Fitting a nanobody to an acyl carrier protein from Gemmatimonas sp.

The chemical problem at this site is that exposed leucine, isoleucine, proline and methionine side chains sit among carboxylates and other polar groups. A binder has to cover the greasy surface without taking water away from those groups and leaving them unpaired. The target is an acyl carrier protein from Gemmatimonas sp., and the binder is a nanobody (VHH).

Target sequence: MSESTALQVRAVFTSVLGVPAEQLSDDASPDTIPSWDSLTHINLMLDIEGACGVQFEPDELMELRTVGAVVQRVVAARA

Starting nanobody: QVQLVESGGGLVQPGGSLRLSCAASRSIDLFDYMGWYRQAPGKERESVASHVRGRKPKYADSVKGRFTISRDNAKNTVYLQMNSLKPEDTAVYYCTTFSLELGFLSWGQGTQVTVSS

Backbone model:
């Protein structure tokens, strides 16, 4: 269940950022992935909401800035 | 710091329309994100409409086709046009905005919308 959720989330990252899954470690962030800029980040988070059926608060849109943090937040929302 | 003030709420019959306004104390060109949220009694706050600068607006499924987010840069105001209102739209509506570069997040105080016969 959490593995399937993690794969769903990472698929959105791959699609939006245009990078292979190998670059999407849990520590991957806007600081390590050039295509992950400020406005792309917000759009990415909103796309994850639609794909995974979750809603982020505005502070979460600002503060969740690693692949691992986003995955864990979506996993928690589905538990 | 940015202050947001909502207005335009009120009591309306089912099928009616309202336009909510969110007036900002600073230029809305500074904002990366503008959103409308609502909270009904006994429920968690939920996203209704959102707009990322330079992108198309997004809407909750429950309001899609009935609500429209828009902006007037000259007036520093964000709007939510609400048509074909239903009793389940009854809630306090909040506007919010943030800037990633400037590192701020602001919420309005909320405006009550009541849809009742």

All structures and outcomes here are computed predictions, with no experimental check. Residues are numbered sequentially along each chain, not by an antibody scheme. Each trial mutates the best design so far, called the template, and is compared with it.

Trial 1 combines D32→E in CDR1 with K58→R in CDR2 and is predicted to be helpful. Binder E32 keeps the aspartate's contact with target L39 and adds a hydrogen bond to target S38. Like the lysine, R58 lies against target L46 and forms a salt bridge with D47, but it also hydrogen bonds to target N43. Longer reach plausibly helps both residues, although the credit cannot be divided. Both mutations enter the template.

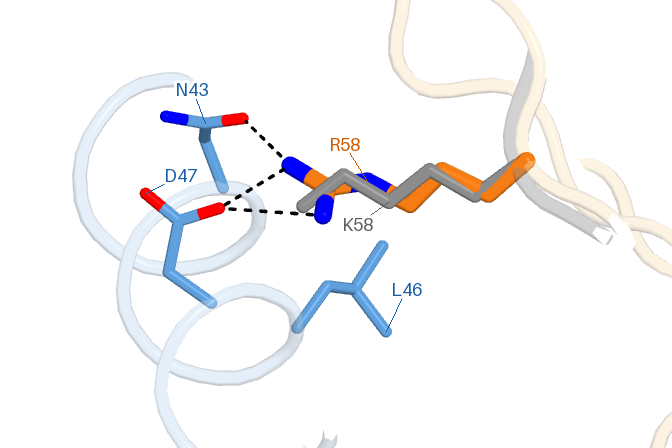
K58→R beside target N43, L46 and D47, with the old side chain gray, the new one orange and target residues blue. Dashes in these pictures mark polar contacts in a single prediction; the text follows the consensus of the predictions, so the two can differ.

Trial 2 makes L100→H and F104→L in CDR3, for a large predicted loss. H100 retains the leucine's contacts with target S38, H41, I42 and M62 and gains a hydrogen bond to S38, while binder position 104 only grazes target M62 either way. However, the hydrogen bonds gained in trial 1 disappear. A polar ring may be a poor substitute for leucine against this partly greasy surface, but F104→L could also contribute.

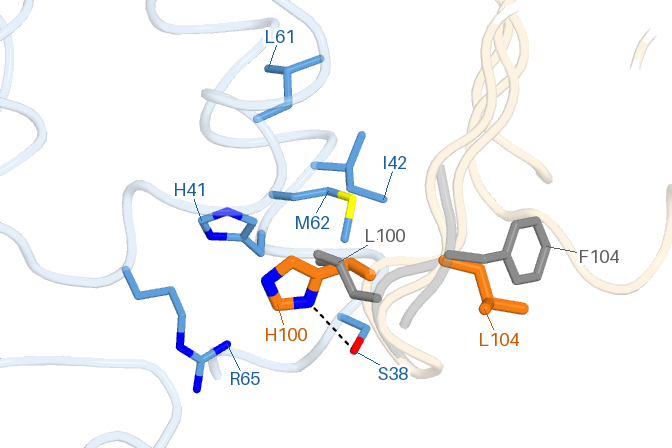
L100→H and F104→L with target S38, H41, I42, L61, M62 and R65.

Trial 3, R58→K with L105→E in CDR3, is predicted to weaken binding greatly. This time the lysine reaches target N43, L46 and D47, much as the arginine does. Binder L105 rests against target D59 and M62, whereas E105 keeps only M62. Placing a carboxylate near the target's aspartate looks like the larger problem, though neither mutation is tested alone.

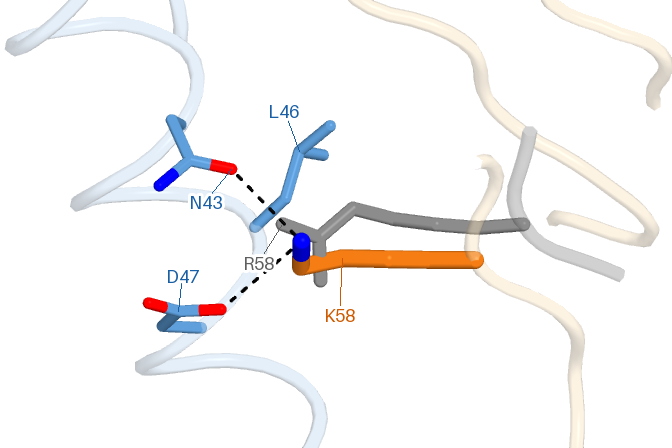
R58→K with target N43, L46 and D47.

Trial 4 tests Y33→F in CDR1, which is predicted to be harmless. Either ring contacts target I42, L46 and L61, suggesting that these aliphatic side chains need the ring and have little use for the hydroxyl. With no clear gain, the template keeps tyrosine.

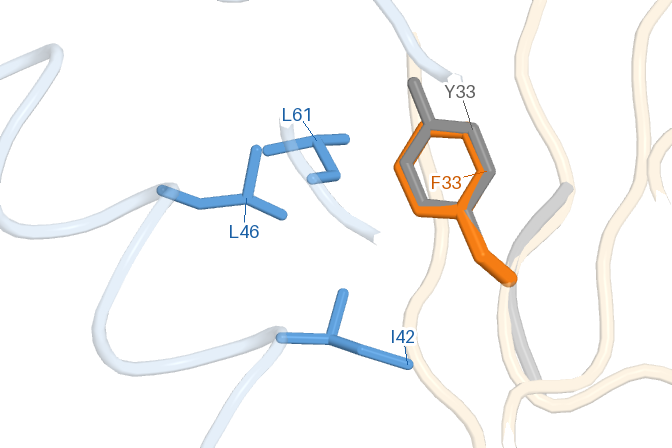
Y33→F with target I42, L46 and L61.

Trial 5 pairs L30→I in CDR1 with F104→L, and the result is predicted to be harmful. Binder position 30 has no consistent contact with the target before or after, and position 104 still just brushes target M62. The contacts do not explain this loss, and neither mutation is kept.

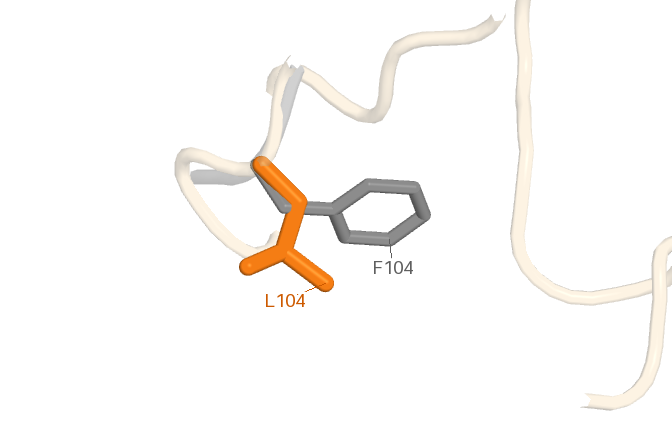
F104→L, with no target residue close enough to be drawn.

Trial 6 introduces Y33→D and, in CDR3, G103→D, a combination predicted to be severely damaging. The variant cannot be placed reliably on the target, so its contacts are unknown. In the template, Y33 covers target I42, L46 and L61, and G103 sits at the fringe of target M62. Trading a ring for a charge on that hydrophobic patch is a likely cause, as is adding negative charge near an acidic site.

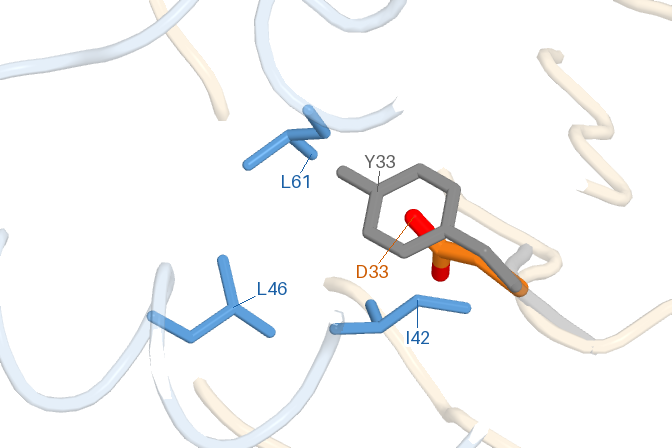
Y33→D laid onto the earlier design's pose, with target I42, L46 and L61.

Trial 7 makes R53→K in CDR2 and is predicted to be tolerated. The arginine scarcely reaches target L39, while the lysine settles against it. The charge is conserved and the closer contact apparently adds little, so R53 stays.

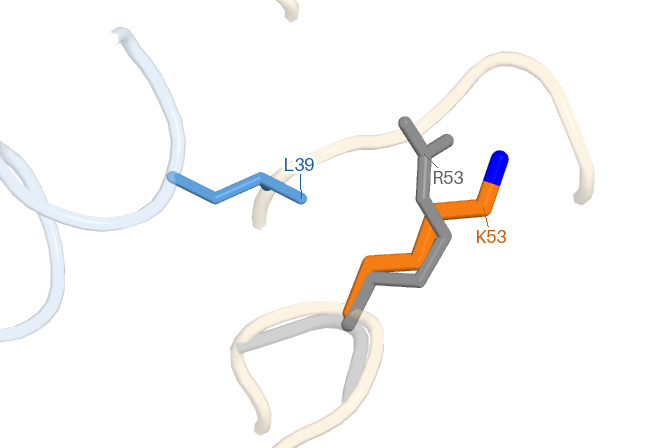
R53→K with target L39.

Trial 8, R58→D alone, is predicted to weaken binding. The short aspartate loses the hydrogen bond to target N43 and the salt bridge to D47, and hardly reaches L46. Binder R55 takes over the contacts with target L46 and D47, which may cushion the loss, but binder E32 gives up its hydrogen bond to target S38. Position 58 seems better served by a long, positive side chain, and the template keeps it.

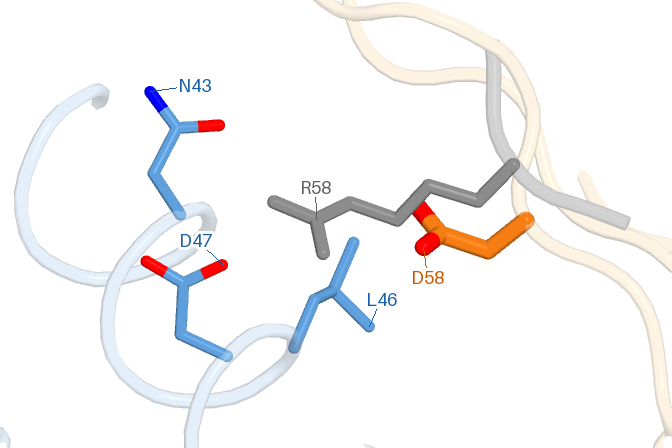
R58→D with target N43, L46 and D47.

Trial 9 brings back Y33→F together with R55→S in CDR2, giving a predicted gain. F33 covers the same target residues as the tyrosine. Where R55 simply leans on target N43, S55 hydrogen bonds to it, and binder V52 now touches N43 too. Since Y33→F alone makes no clear difference, the serine is the probable source of the gain, perhaps because its small hydroxyl suits the target's amide. Both mutations are carried forward.

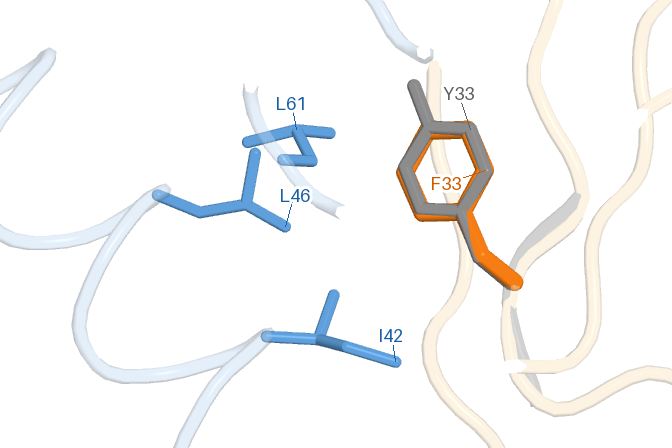
Y33→F with target I42, L46 and L61.

Trial 10 changes CDR3 with F98→L and leaves predicted binding about the same. The phenylalanine spans target I42, P58, L61 and M62, whereas leucine reaches only L61 and M62. Elsewhere, binder R53 gains contact with target L39 and binder L105 loses target M62. A smaller hydrophobic residue can apparently serve here, but the template retains F98.

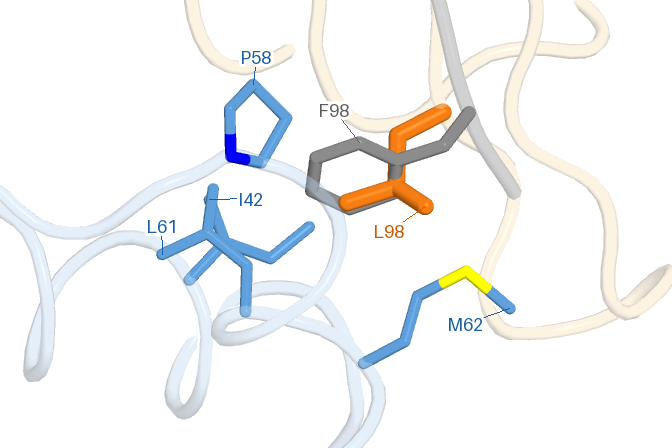
F98→L with target I42, P58, L61 and M62.

Trial 11 couples S50→T in CDR2 with F98→Y and is predicted to be very harmful. Serine and threonine both merely skim target L46. Y98 keeps target I42 and M62 but loses P58 and L61. The added hydroxyl may be hard to accommodate among these nonpolar side chains, shifting the ring, although a cost from the threonine cannot be excluded.

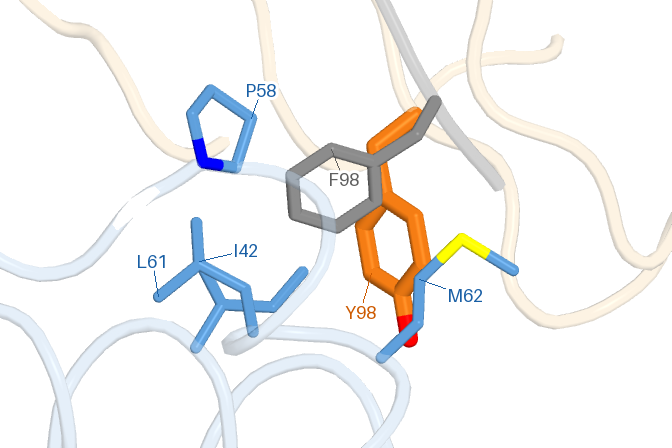
F98→Y with target I42, P58, L61 and M62.

In trial 12, R58→F accompanies F98→Y, and the predicted loss is large. No dependable binding arrangement emerges, so only the old contacts offer clues. Phenylalanine cannot reproduce the arginine's hydrogen bond to target N43 or its salt bridge to D47, and tyrosine again brings a hydroxyl to a hydrophobic spot. Either or both could be responsible.

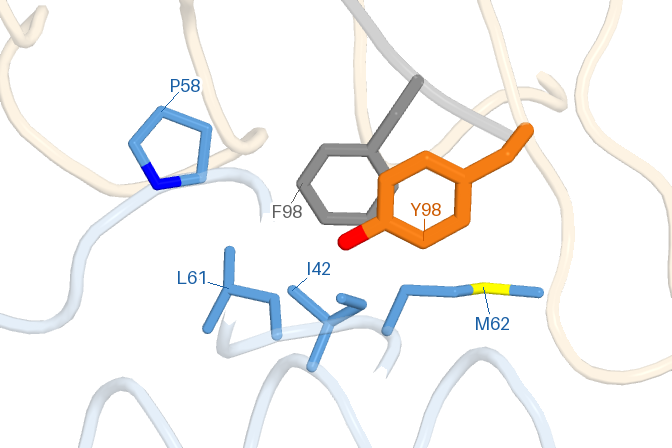
F98→Y shown with target I42, P58, L61 and M62.

Trial 13, S55→N with F98→H, is predicted to weaken binding sharply. N55 loses the serine's hydrogen bond and is left almost out of contact with target N43. H98 still meets target I42, L61 and M62 but no longer P58. The missing bond and the more polar ring are both plausible costs, and this pair does not separate them.

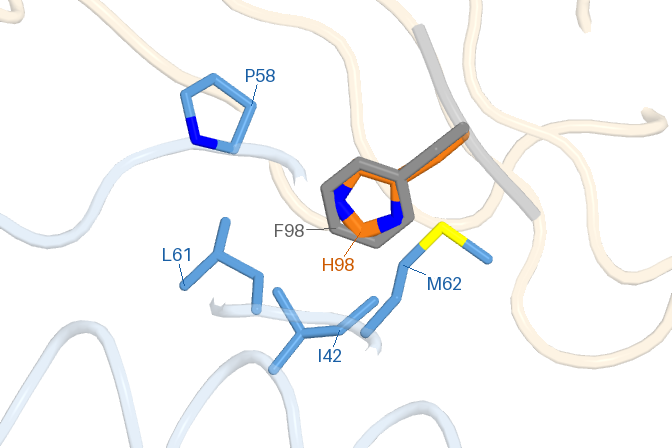
F98→H with target I42, P58, L61 and M62.

Trial 14 makes R58→L and F98→I, which together are predicted to be highly damaging. Binder L58 preserves the contact with target L46 but forfeits the polar bonds to N43 and D47. I98 holds target P58, L61 and M62 and loses I42. Because leucine at 98 also loses I42 and is tolerated, suspicion falls mainly on removing the arginine, though isoleucine's different branching may matter.

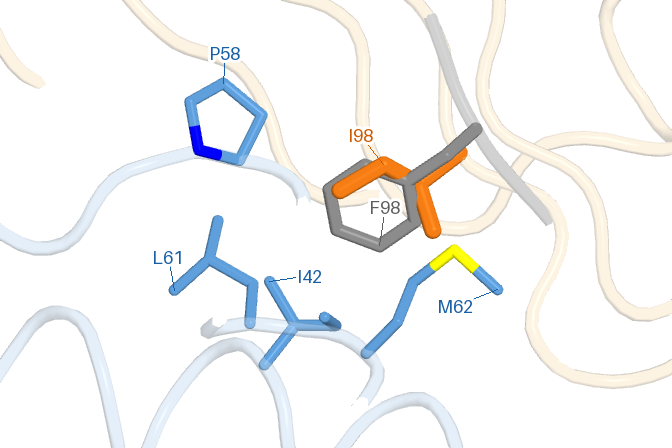
F98→I with target I42, P58, L61 and M62.

Trial 15 tests S50→R alone, and it is predicted to be advantageous. The serine makes only a glancing contact with target L46, while the arginine extends to form a salt bridge with target E49. Binder F33 loses its contact with target L46, and binder R45 loses a backbone hydrogen bond to target Q55. Pairing another target carboxylate appears to outweigh those costs, and R50 joins the template.

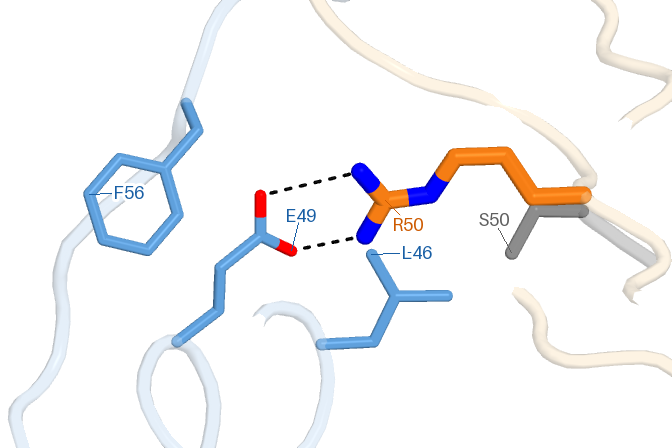
S50→R with target L46, E49 and F56.

Trial 16 combines F33→S with G103→L, for a heavy predicted loss. Serine keeps the ring's contact with target I42 but not L61, and binder F98 loses target P58. L103, like the glycine, remains marginal to target M62. Removing the ring probably leaves the hydrophobic patch poorly covered, although replacing a flexible glycine could also disturb CDR3.

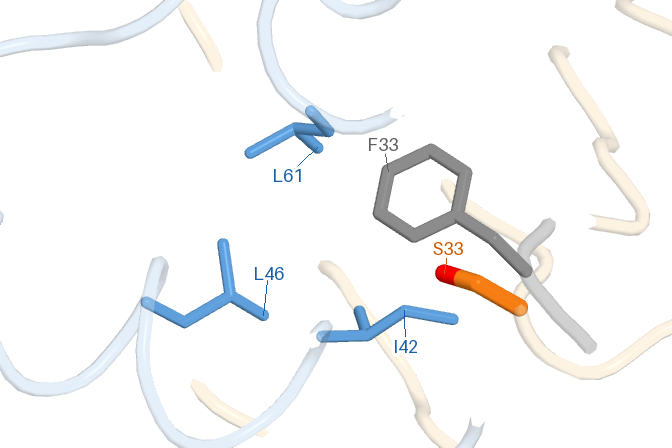
F33→S with target I42, L46 and L61.

Trial 17, L100→M with L105→Q, is predicted to be tolerated. Methionine matches the leucine's contacts with target S38, H41, I42 and M62, as might be expected of another flexible hydrophobic residue. Q105 keeps target P58 and M62 and loses D59. Acceptance of a neutral amide suggests that any trouble from glutamate here in trial 3 comes from its charge. The template is unchanged.

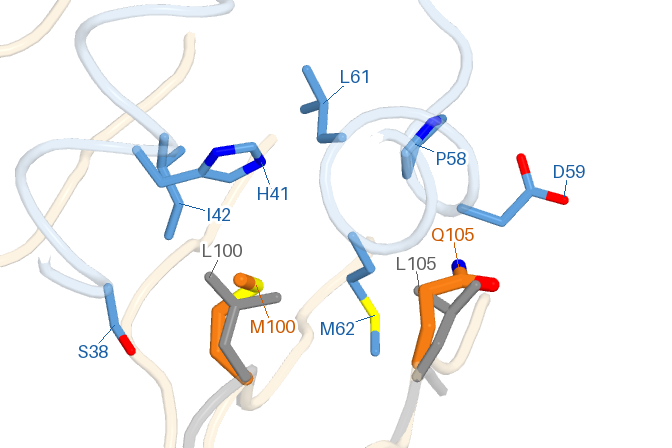
L100→M and L105→Q with target S38, H41, I42, P58, D59, L61 and M62.

The best design overall is the one from trial 15, carrying D32→E, Y33→F, S50→R, R55→S and K58→R. It is a large predicted gain over the starting nanobody, and its interface is modelled with confidence.

Final nanobody: QVQLVESGGGLVQPGGSLRLSCAASRSIDLFEFMGWYRQAPGKERESVARHVRGSKPRYADSVKGRFTISRDNAKNTVYLQMNSLKPEDTAVYYCTTFSLELGFLSWGQGTQVTVSS

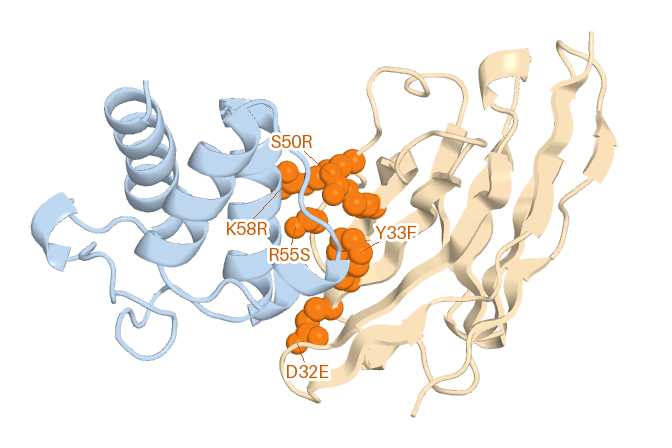
The final complex, with the target pale blue, the binder pale orange and side chains that differ from the start as orange spheres.

For this target, the predictions favor a hydrophobic center built from binder positions 33, 98 and 100, which together cover target I42, P58, L61 and M62. Position 33 does well with an aromatic ring, either phenylalanine or tyrosine. Position 98 accepts phenylalanine or leucine, and position 100 leucine or methionine. Binder Y37 and W107 in the framework add cover over target P58, helped by leucine or glutamine at 105.

Around that center, the predictions favor side chains matched to the target's polar groups. Arginine at binder position 50 pairs with target E49, and arginine at 58 pairs with target D47 while also reaching N43 and L46. Serine at binder position 55 hydrogen bonds to target N43, and glutamate at 32 to target S38, so an acidic residue is acceptable where it has a partner.

The clearest thing to avoid is aspartate at binder position 58. Other warnings come from paired mutations and are less certain: a hydrophobic residue at 58, a small polar or acidic one at 33, tyrosine or histidine at 98, histidine at 100 and glutamate at 105. Binder L30, G103 and F104 also deserve caution, since every variant that changes them is a predicted loss even though they make little or no contact with the target.